# Designing an antibody Fv against TCHQD

The target is glutathione S-transferase TCHQD from Arabidopsis thaliana: MQLYHHPYSIDSQRVRLALEEKGIDYTSYHVNPITGKHMDPSFFRMNPNAKLPVFRNGSHIILDTIEIIEYLERIAEVSSGIEDATFNREVVEWMRKIREWESKLFTLAHIPDNRRLYVSKFLRMVVIARMAESPDLASAYHRKLREAYDTEDKLKDPGALRRSKDHLLRLLDEVETKLEGTTYLAGNEFSMADVMLIPVLARLSLLDLEEEYISSRKNLAEYWALVRRRPSYKKVIGRYFNGWRKYATLVKTWMFVRVRSLLRKY

The starting Fv (numbered sequentially along each chain; H: marks heavy, L: light, and target residues have no prefix): VH: EVQLVESGGGVVQPGRSLRLSCSASGFTFSSYWMSWVRQAPGKGLEWVAYISSDGSYTYYPDSVKGRFTISRDNSKNTLFLQMDSLRPEDTGVYFCARDEGSYYDAFDIWGQGTPVTVSS VL: DIQMTQSPSSLSASVGDRVTITCRASQDIDNYLTWYQQTPGKAPKLLIYDASYLQSGVPSRFSGSGSGTDYTFTISSLQPEDIATYYCQQYYDYPLTFGQGTKLQIT

Here is the predicted structure of the unmutated complex.
């Protein structure tokens, strides 16, 4: 089983947490979306939406996070012969509810405009270069270019940013209320609902927003402290929030983007 | 000044109970997870229990599970360890320790320890 | 349970010597490892966390390294006040476990 992902991608973290919690072995391939590597023609042919993560088991390629998790549930059931009672209707409803929050717009709104625009321009130039290199994929690359412009338009719309924040606040309030009665999101046992939520909380931590969104909610704050003590969290997320790995990734990414832009070699 | 001070240790017979206390000062006690760690004479360190900031989560290794109970009173800045059905192998110095935080899960502040001897 | 094994169990060295202590975990612990110093009759003191980061106020002669299952603690130039027992501790999974300790003495 192979996973193409990036350690700081929310959906990548969701799939990796699921794999680790189920004890499923996989081969990890890092693909950095800021460098445009997810737009390389070989990767793009496998994944025309250029989204992370990409899960592969032999000839099966699965791109949707929830579909990947459902597939992992079936594999675990076949291997053990035991149905996982913690994967039920409530868990699936939480997974869908948590996925509905638009994390990309929220994240980009917290990045300085000059850095964001520089990277956005770089990625658009990469897409244009790839269209010229691979005419058979030009239609798909054109869709990605349009998506990039649409995202920039949403970032200039104060209403879109406010709606994203208001959605997150309502989601976290609902979680706070649920955690009053249970240890984990969908009951007293850890489930795939927690796997979907934990990377949202980790994203807030990465953006230095814990006090505003997490610490202000007593039950959520205790839950956040509890789940970070799990080995799956430590391996998938905590390891990469270590300052040295974080800074090394930023330096390598920035150097790559800057050198390629200066040389005009996209 | 950040301090943890243990008390309540002593000499007891096997099967008896003791209650240890740990008084915290110089920091916001209610914001930290706390642990007890013990050290048998001439031996290494053994983790005994943790308790979350508001006391809603506790955890114990199998060696003490069912016999020891960790608790806290945040209004008095005090951590407790109730030790029931004491055994000779529970003999040692008991330290309370502050958990530095979820990213490190390490003990950055320790008390001086309180000795517990379980013998007939 | 994750078993932690320290080597050596005791060590003698002279002031100014480079001292190295190793710690091996029974499984990969992803750098979730601390080093403590315990002077005789006193509580442990945190020196290094996350395998390699110095705690605030700890002298720069102390360092840690390693990955996976194998970790190393180093004192670059031994000082008289460094006489202690040193413990590694993993915090990857519960129960939290410590190495058996390394007693450091000065010749």
């Amino acid at each position: 089983m192979q996973l193409y992902h990036h350690p700081y991608s929310i959906d990548s973290q969701r799939v990796r947490l699921a794999l680790e919690e189920k004890g499923i072995d996989y081969t990890s391939y890092h693909v950095n979306p800021i460098t445009g590597k997810h737009m390389d023609p070989s990767f793009f042919r496998m994944n025309p939406n250029a989204k992370l993560p990409v899960f592969r088991n032999g000839s099966h390629i699965i791109l949707d996070t929830i579909e990947i998790i459902e597939y992992l549930e079936r594999i675990a059931e076949v291997s053990s012969g035991i149905e996982d009672a913690t994967f039920n209707r409530e868990v699936v409803e939480w997974m869908r509810k948590i996925r509905e929050w638009e994390s990309k717009l929220f994240t980009l709104a917290h990045i300085p405009d000059n850095r964001r625009l520089y990277v956005s321009k770089f990625l658009r130039m990469v897409v244009i270069a790839r269209m010229a290199e691979s005419p058979d994929l030009a239609s798909a690359y054109h869709r990605k270019l349009r998506e990039a412009y649409d995202t920039e338009d949403k970032l200039k719309d104060p209403g879109a940013l406010r709606r994203s924040k208001d959605h997150l606040l309502r989601l976290l309030d609902e979680v706070e209320t649920k955690l009053e009665g249970t240890t984990y999101l969908a009951g007293n046992e850890f489930s795939m609902a927690d796997v979907m939520l934990i990377p949202v909380l980790a994203r807030l931590s990465l953006l230095d927003l814990e006090e505003e969104y997490i610490s202000s909610r007593k039950n959520l704050a205790e839950y956040w402290a509890l789940v970070r003590r799990r080995p799956s969290y430590k391996k998938v997320i905590g390891r990469y929030f270590n300052g040295w790995r974080k800074y090394a990734t930023l330096v390598k990414t920035w150097m790559f983007v800057r050198v390629r832009s200066l040389l005009r070699k996209y | 000044e950040v301090q943890l001070v243990e008390s309540g240790g002593g000499v007891v017979q096997p099967g008896r109970s003791l209650r240890l206390s740990c008084s915290a000062s110089g920091f916001t006690f209610s914001s930290y997870w706390m642990s007890w760690v013990r050290q048998a004479p001439g031996k290494g360190l053994e983790w005994v229990a943790y308790i979350s900031s508001d006391g809603s989560y506790t955890y114990y290794p199998d060696s003490v599970k069912g016999r020891f109970t960790i608790s806290r009173d945040n209004s008095k800045n005090t951590l407790f360890l109730q030790m029931d059905s004491l055994r000779p192998e529970d003999t040692g110095v008991y330290f309370c320790a502050r958990d530095e935080g979820s990213y490190y899960d390490a003990f950055d502040i320790w008390g001086q320890g309180t000795p517990v001897t379980v013998s007939s | 349970d994750i078993q932690m094994t320290q080597s050596p169990s005791s060590l003698s060295a002279s002031v100014g010597d480079r001292v190295t202590i190793t710690c091996r975990a029974s499984q990969d612990i992803d750098n979730y490892l601390t080093w403590y110093q315990q002077t005789p009759g006193k509580a442990p003191k945190l020196l290094i966390y996350d395998a390699s980061y110095l705690q605030s106020g700890v002298p720069s002669r102390f360092s840690g390294s390693g990955s996976g299952t194998d970790y190393t603690f180093t004192i670059s130039s031994l000082q008289p006040e460094d006489i202690a027992t040193y413990y590694c501790q993993q915090y990857y999974d519960y129960p939290l476990t410590f190495g058996q300790g390394t007693k450091l003495q000065i010749t």

All structures and outcomes here are computed predictions, and none has been measured in an experiment.

1. What do serine in place of H:Asp99 and glutamine in place of H:Tyr103 do to binding? Result: They greatly weaken predicted binding, and the starting design remains the baseline. In CDR-H3, H:Asp99 forms a salt bridge with Arg229, while H:Tyr103 grazes Ser205, Glu210, Arg228 and Tyr233. The variant cannot be placed reliably on the target. Losing the charge pair is a plausible cause, though either mutation could be responsible.

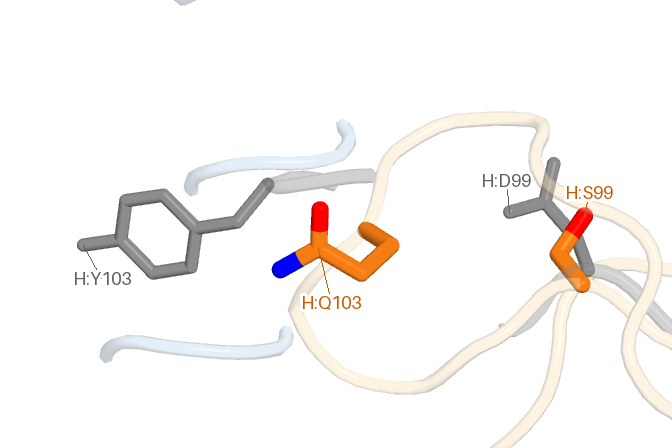
Serine in place of H:Asp99 and glutamine in place of H:Tyr103, with the old binder overlaid on the new pose, old side chains gray, new ones orange and no target residue (otherwise blue) near enough to draw. Dashes in these pictures mark polar contacts in a single prediction; the discussion ignores those that don't recur across predictions.

2. Might serine in place of H:Asp54 and tyrosine in place of L:Leu96 make this a weaker binder? Result: Not weaker; slightly stronger in the prediction, and both enter the baseline. In CDR-H2, H:Asp54 lies against Lys218 and the like-charged Glu222. Serine hydrogen-bonds to Glu222 through both side chain and backbone, probably relieving repulsion. L:Tyr96 in CDR-L3 adds a faint contact with Arg229, so the credit may be shared.

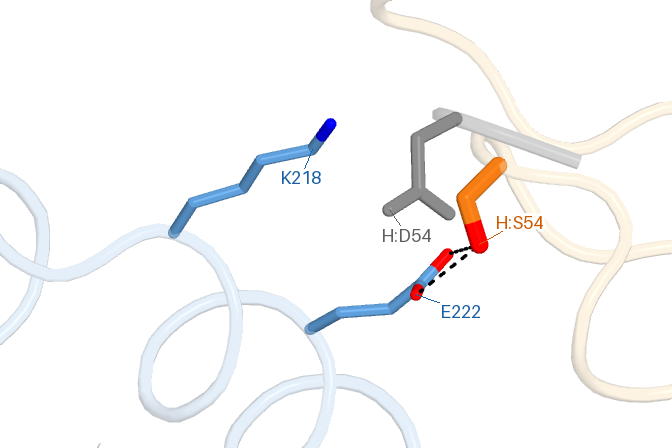
Serine in place of H:Asp54, with Lys218 and Glu222.

3. Is the Fv expected to bind better with glutamine in place of L:Tyr32? Result: No, it is predicted to bind far worse, and tyrosine stays. This CDR-L1 ring rests against Lys234, and with glutamine no dependable pose emerges. A broad aromatic face probably supports the lysine's hydrocarbon stem in a way a flexible amide cannot.

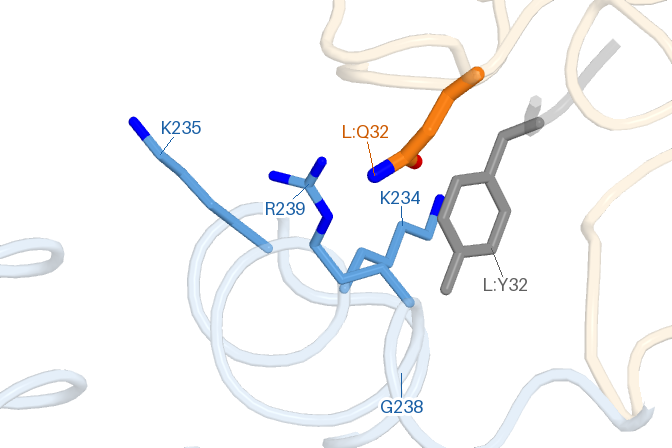
Glutamine in place of L:Tyr32, with Lys234, Lys235, Gly238 and Arg239.

4. What do tryptophan in place of L:Tyr53 and leucine in place of L:Tyr96 do to binding? Result: They strengthen modelled binding, and both are kept. L:Tyr53 in CDR-L2 brushes Gly243 and Trp244, and L:Tyr96 brushes Arg229. Neither replacement touches the target consistently, so the contacts do not explain the gain.

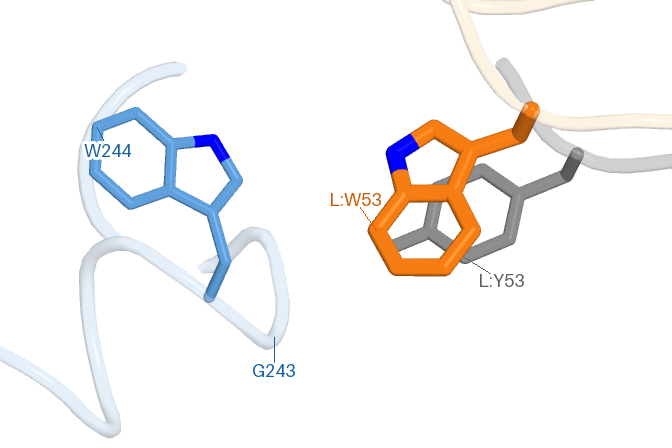
Tryptophan in place of L:Tyr53, with Gly243 and Trp244.

5. Would aspartate in place of H:Ser30, asparagine in place of H:Ser35 and tyrosine in place of L:Trp53 make a weaker binder? Result: Not weaker, just about equivalent as computed, so the baseline stands. Neither CDR-H1 position engages the target before or after, and L:Tyr53 only skims Gly243 and Trp244. Elsewhere, CDR-L1 gains contacts with Arg239 while CDR-L3 loses packing against Lys234 and Arg229, perhaps an even trade.

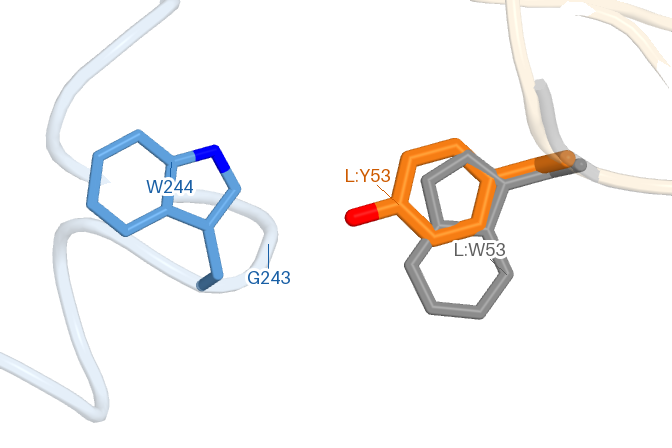
Tyrosine in place of L:Trp53, with Gly243 and Trp244.

6. Is the Fv predicted to bind better with serine in place of H:Gly101 and tyrosine in place of L:Trp53? Result: No, computed binding is about the same, and neither is kept. Serine gives up glycine's marginal contacts with Arg228 and Arg229, and tyrosine just reaches Trp244. H:Tyr104 settles against both arginines, but H:Asp105 loses its salt bridge to Lys234, which may cancel any benefit.

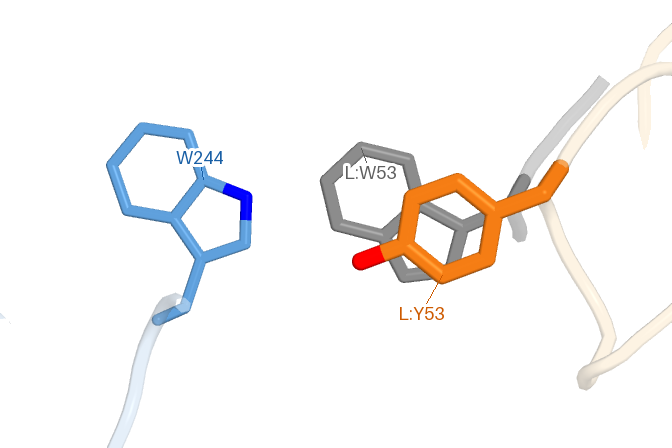
Tyrosine in place of L:Trp53, with Trp244.

7. What do glutamate in place of H:Asp105 and methionine in place of L:Tyr92 do to binding? Result: They weaken predicted binding and are dropped. Glutamate preserves the CDR-H3 salt bridges to Arg229 and Lys234. In CDR-L3, methionine lies against Lys235, abandoning tyrosine's packing with Pro231 and Lys234 and its backbone hydrogen bond to Lys234. The missing ring is the likelier cause, though it is not tested alone and CDR-H2 also loses bonds to Glu222.

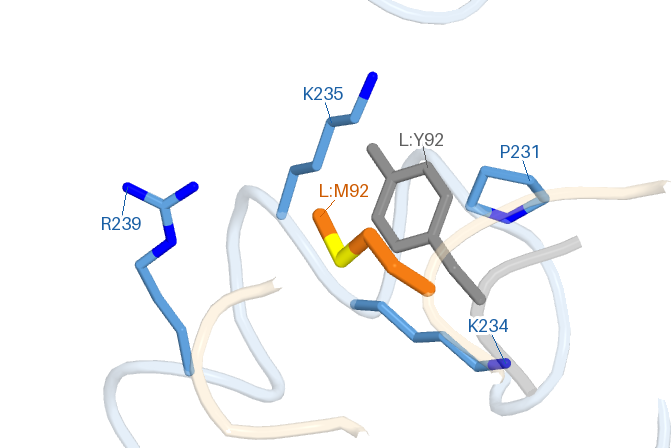
Methionine in place of L:Tyr92, with Pro231, Lys234, Lys235 and Arg239.

8. Might phenylalanine in place of both L:Tyr92 and L:Asp93 make a weaker binder? Result: Not weaker, just comparable in the prediction, and the baseline is unchanged. L:Phe92 loses the backbone bond to Lys234 but still covers Pro231 and Lys234, and adds Lys235. L:Phe93 meets Pro231 as aspartate does. This suggests that the ring of L:Tyr92 matters more than its hydroxyl.

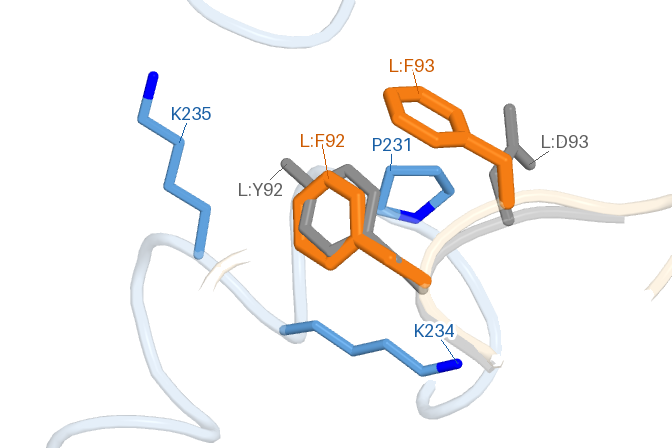
Phenylalanine in place of L:Tyr92 and L:Asp93, with Pro231, Lys234 and Lys235.

9. Is the Fv expected to bind better with histidine in place of H:Ser35 and tyrosine in place of L:Trp53? Result: Yes, slightly better as modelled, and both are carried forward. Where the old residues make no lasting contact, histidine grazes Arg229 and tyrosine grazes Trp244. The benefit may be indirect: L:Asp30 gains a salt bridge to Arg245 and H:Tyr104 meets Arg228 and Arg229, although H:Asp105 loses its bridge to Lys234.

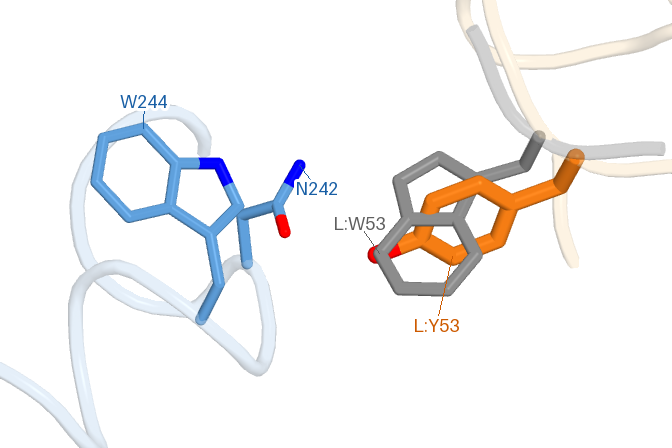
Tyrosine in place of L:Trp53, with Asn242 and Trp244.

10. What happens to binding with phenylalanine in place of H:Trp33, histidine in place of H:Ser53, leucine in place of H:Tyr57 and glutamate in place of L:Tyr32? Result: Predicted binding weakens sharply, and none is kept. In the baseline, H:Trp33 spans Ala225, Leu226 and Arg229; H:Ser53 hydrogen-bonds to Glu222; H:Tyr57 covers Thr183, Glu222 and Leu226; and L:Tyr32 supports Lys234. The variant has no trustworthy pose. Shrinking or removing three aromatic side chains probably costs too much packing, but no single mutation can be blamed.

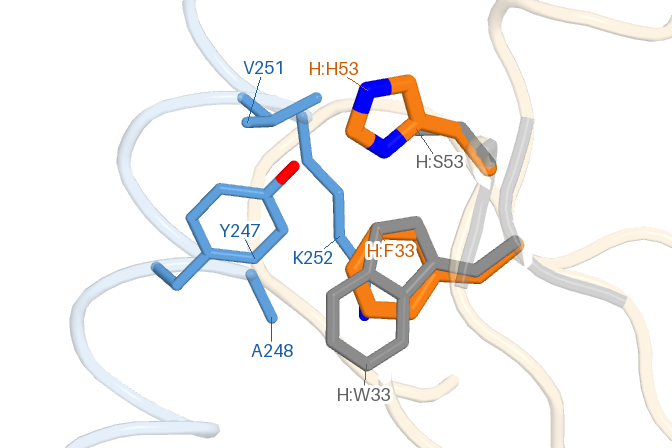
Phenylalanine in place of H:Trp33 and histidine in place of H:Ser53, with the old binder overlaid on the new pose near Tyr247, Ala248, Val251 and Lys252.

11. Would asparagine in place of H:His35 and glutamate in place of L:Gln55 make a weaker binder? Result: Not weaker, just roughly equal as computed, so the baseline holds. Asparagine loses the light touch on Arg229, and the CDR-L2 position has no steady contact either way. New hydrogen bonds elsewhere, to Thr183, Glu210 and Arg228, may offset H:Tyr104 leaving Arg228 and Arg229.

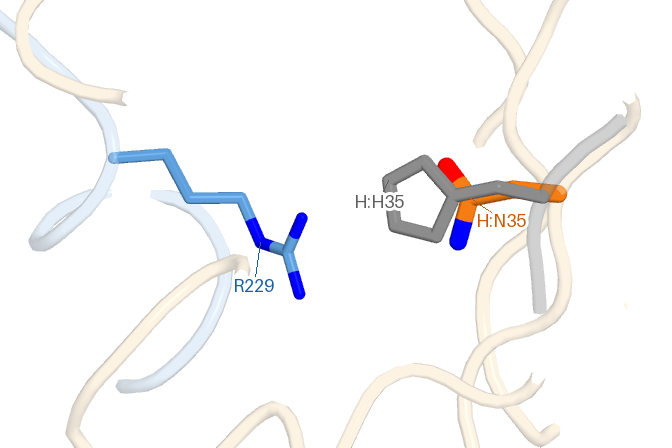
Asparagine in place of H:His35, with Arg229.

12. Is the Fv predicted to bind better with histidine in place of H:Ser54, phenylalanine in place of H:Tyr57, glutamate in place of L:Tyr32 and aspartate in place of L:Tyr53? Result: No, far worse as computed, and all are discarded. The mutations alter both CDR-H2 residues' hold on Glu222 and remove the rings beside Lys234 and Trp244, leaving the pose uncertain. Losing L:Tyr32 could be enough, judging from variant 3, though bulky histidine may also fit poorly beside Glu222.

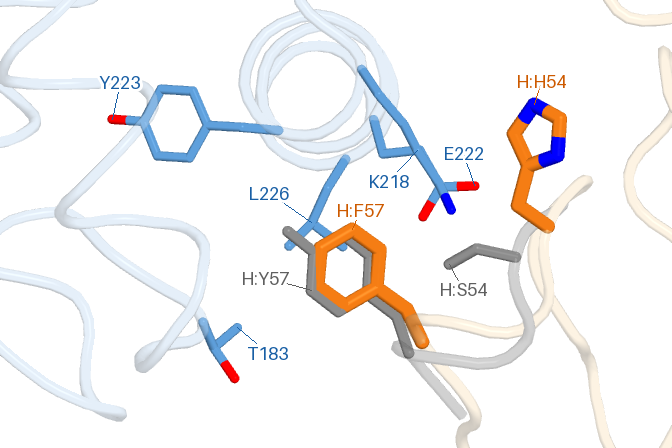
Histidine in place of H:Ser54 and phenylalanine in place of H:Tyr57, with Thr183, Lys218, Glu222, Tyr223 and Leu226.

13. What do asparagine in place of H:His35, alanine in place of H:Pro61, aspartate in place of H:Gly101 and asparagine in place of L:Thr34 do to binding? Result: They slightly strengthen predicted binding, and all join the baseline. None of the new residues, whether framework H:Ala61 or those in the CDRs, contacts the target steadily. Instead, H:Ser102 gains packing with Ala225 and a hydrogen bond to Arg228, and H:Tyr57 bonds to the Thr183 backbone, while H:Tyr104 leaves Arg228 and Arg229. A shift in loop shape may be responsible.

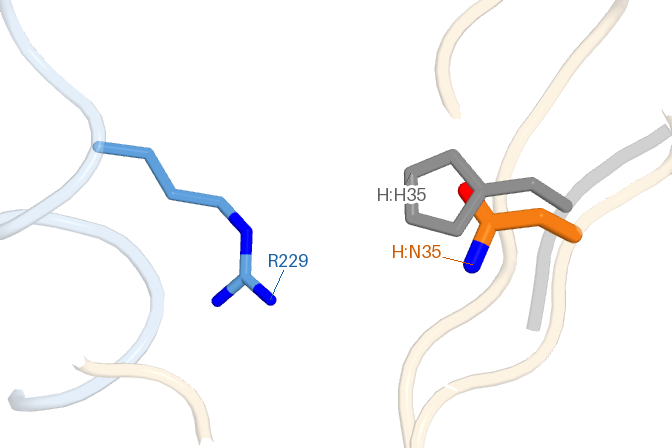
Asparagine in place of H:His35, with Arg229.

14. Might glutamate in place of H:Asp99 make this a weaker binder? Result: Not weaker; it is in fact predicted to be stronger, and becomes the baseline. Both acids form the salt bridge to Arg229, but glutamate is one methylene longer. That reach may let CDR-H3 sit more favorably: H:Ser102 and H:Tyr103 gain backbone hydrogen bonds to Arg228 and Asn242, respectively, although L:Tyr92 loses its bond to Lys234.

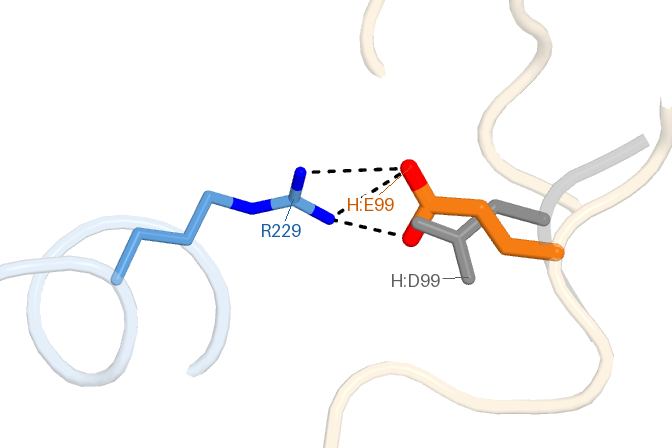
Glutamate in place of H:Asp99, with Arg229.

15. Is the Fv expected to bind better with lysine in place of L:Asp50 and methionine in place of L:Asp93? Result: No, modelled binding is worse, and both aspartates stay. L:Asp50 in CDR-L2 forms a salt bridge with Arg245, whereas lysine merely brushes Asn242. Methionine retains the contact with Pro231. Reversing a charge beside an arginine is the more plausible cause, though the mutations are not separated.

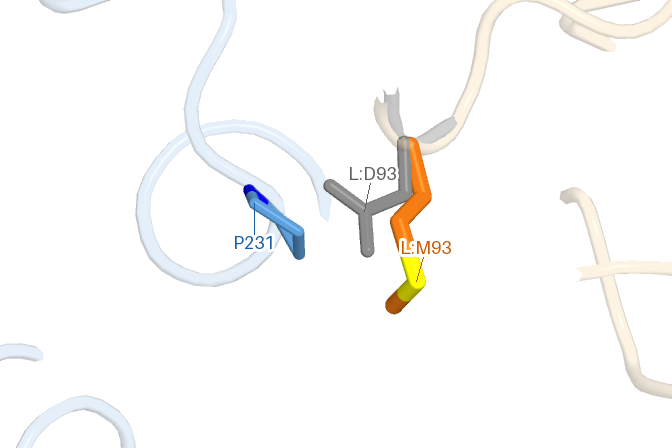
Methionine in place of L:Asp93, with Pro231.

16. What do aspartate in place of H:Glu99 and glycine in place of H:Asp101 do to binding? Result: They greatly weaken predicted binding and are not kept. The salt bridge to Arg229 survives and glycine grazes that arginine, but H:Trp33 loses packing with Glu222 and H:Tyr50 with Arg229. The loss exceeds the gain in variant 14, hinting that H:Asp101 helps without steady contact, perhaps by restraining the loop or complementing nearby positive charge.

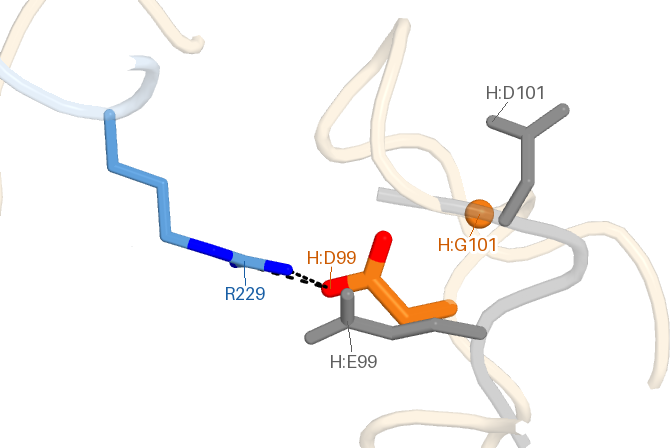
Aspartate in place of H:Glu99 and glycine in place of H:Asp101, with Arg229.

17. Would threonine in place of H:Ser56, serine in place of H:Asp101 and glycine in place of H:Ser102 make a weaker binder? Result: Yes, a weaker one as computed, so the baseline stands. Threonine skims Glu222 as serine does, and H:Ser101, like aspartate, has no steady contact. Glycine keeps the backbone bond to Arg228 but loses the side-chain bond and the packing with Ala225. H:Tyr103 also leaves Asn242 and Gly243, so a looser CDR-H3 may explain the decline.

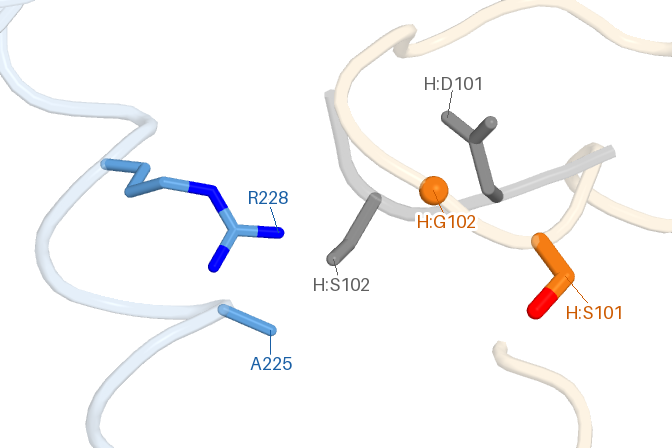
Serine in place of H:Asp101 and glycine in place of H:Ser102, with Ala225 and Arg228.

The best design overall is variant 14, predicted to bind far better than the start: VH: EVQLVESGGGVVQPGRSLRLSCSASGFTFSSYWMNWVRQAPGKGLEWVAYISSSGSYTYYADSVKGRFTISRDNSKNTLFLQMDSLRPEDTGVYFCAREEDSYYDAFDIWGQGTPVTVSS VL: DIQMTQSPSSLSASVGDRVTITCRASQDIDNYLNWYQQTPGKAPKLLIYDASYLQSGVPSRFSGSGSGTDYTFTISSLQPEDIATYYCQQYYDYPLTFGQGTKLQIT

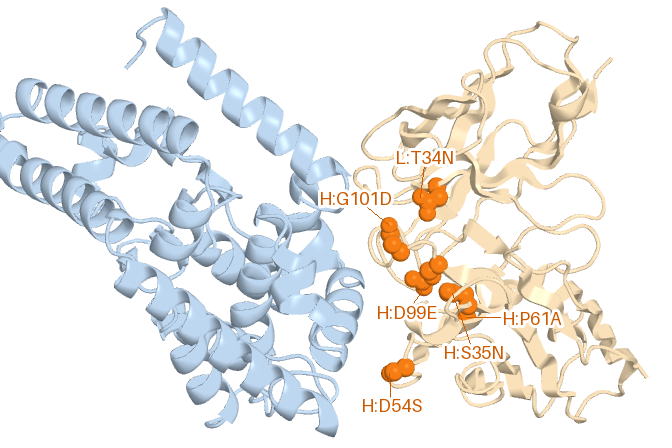
The final complex, with the target pale blue, the binder pale orange and side chains that differ from the start as orange spheres.

Against this target, the predictions favor acids facing the basic residues: glutamate over aspartate at H:99 for Arg229, H:Asp105 for Arg229 and Lys234, L:Asp30 for Arg239 and Arg245, and L:Asp50 for Arg245. Around the acidic Glu222 they favor small, neutral hydrogen-bond donors, namely H:Ser52, H:Ser53 and H:Ser54.

Aromatic rings supply much of the modelled packing: H:Trp33 and H:Tyr57 around Leu226, H:Tyr103 against Glu210 and Arg228, tyrosine or phenylalanine at L:92 over Pro231 and, most clearly, L:Tyr32 against Lys234. H:Ser102 appears useful for its hydroxyl beside Arg228.

The predictions argue against replacing L:Tyr32. Less certainly, since these mutations come in groups, they also disfavor stripping the other rings, neutralizing H:99, placing a positive charge at L:50, or putting glycine at H:101 or H:102.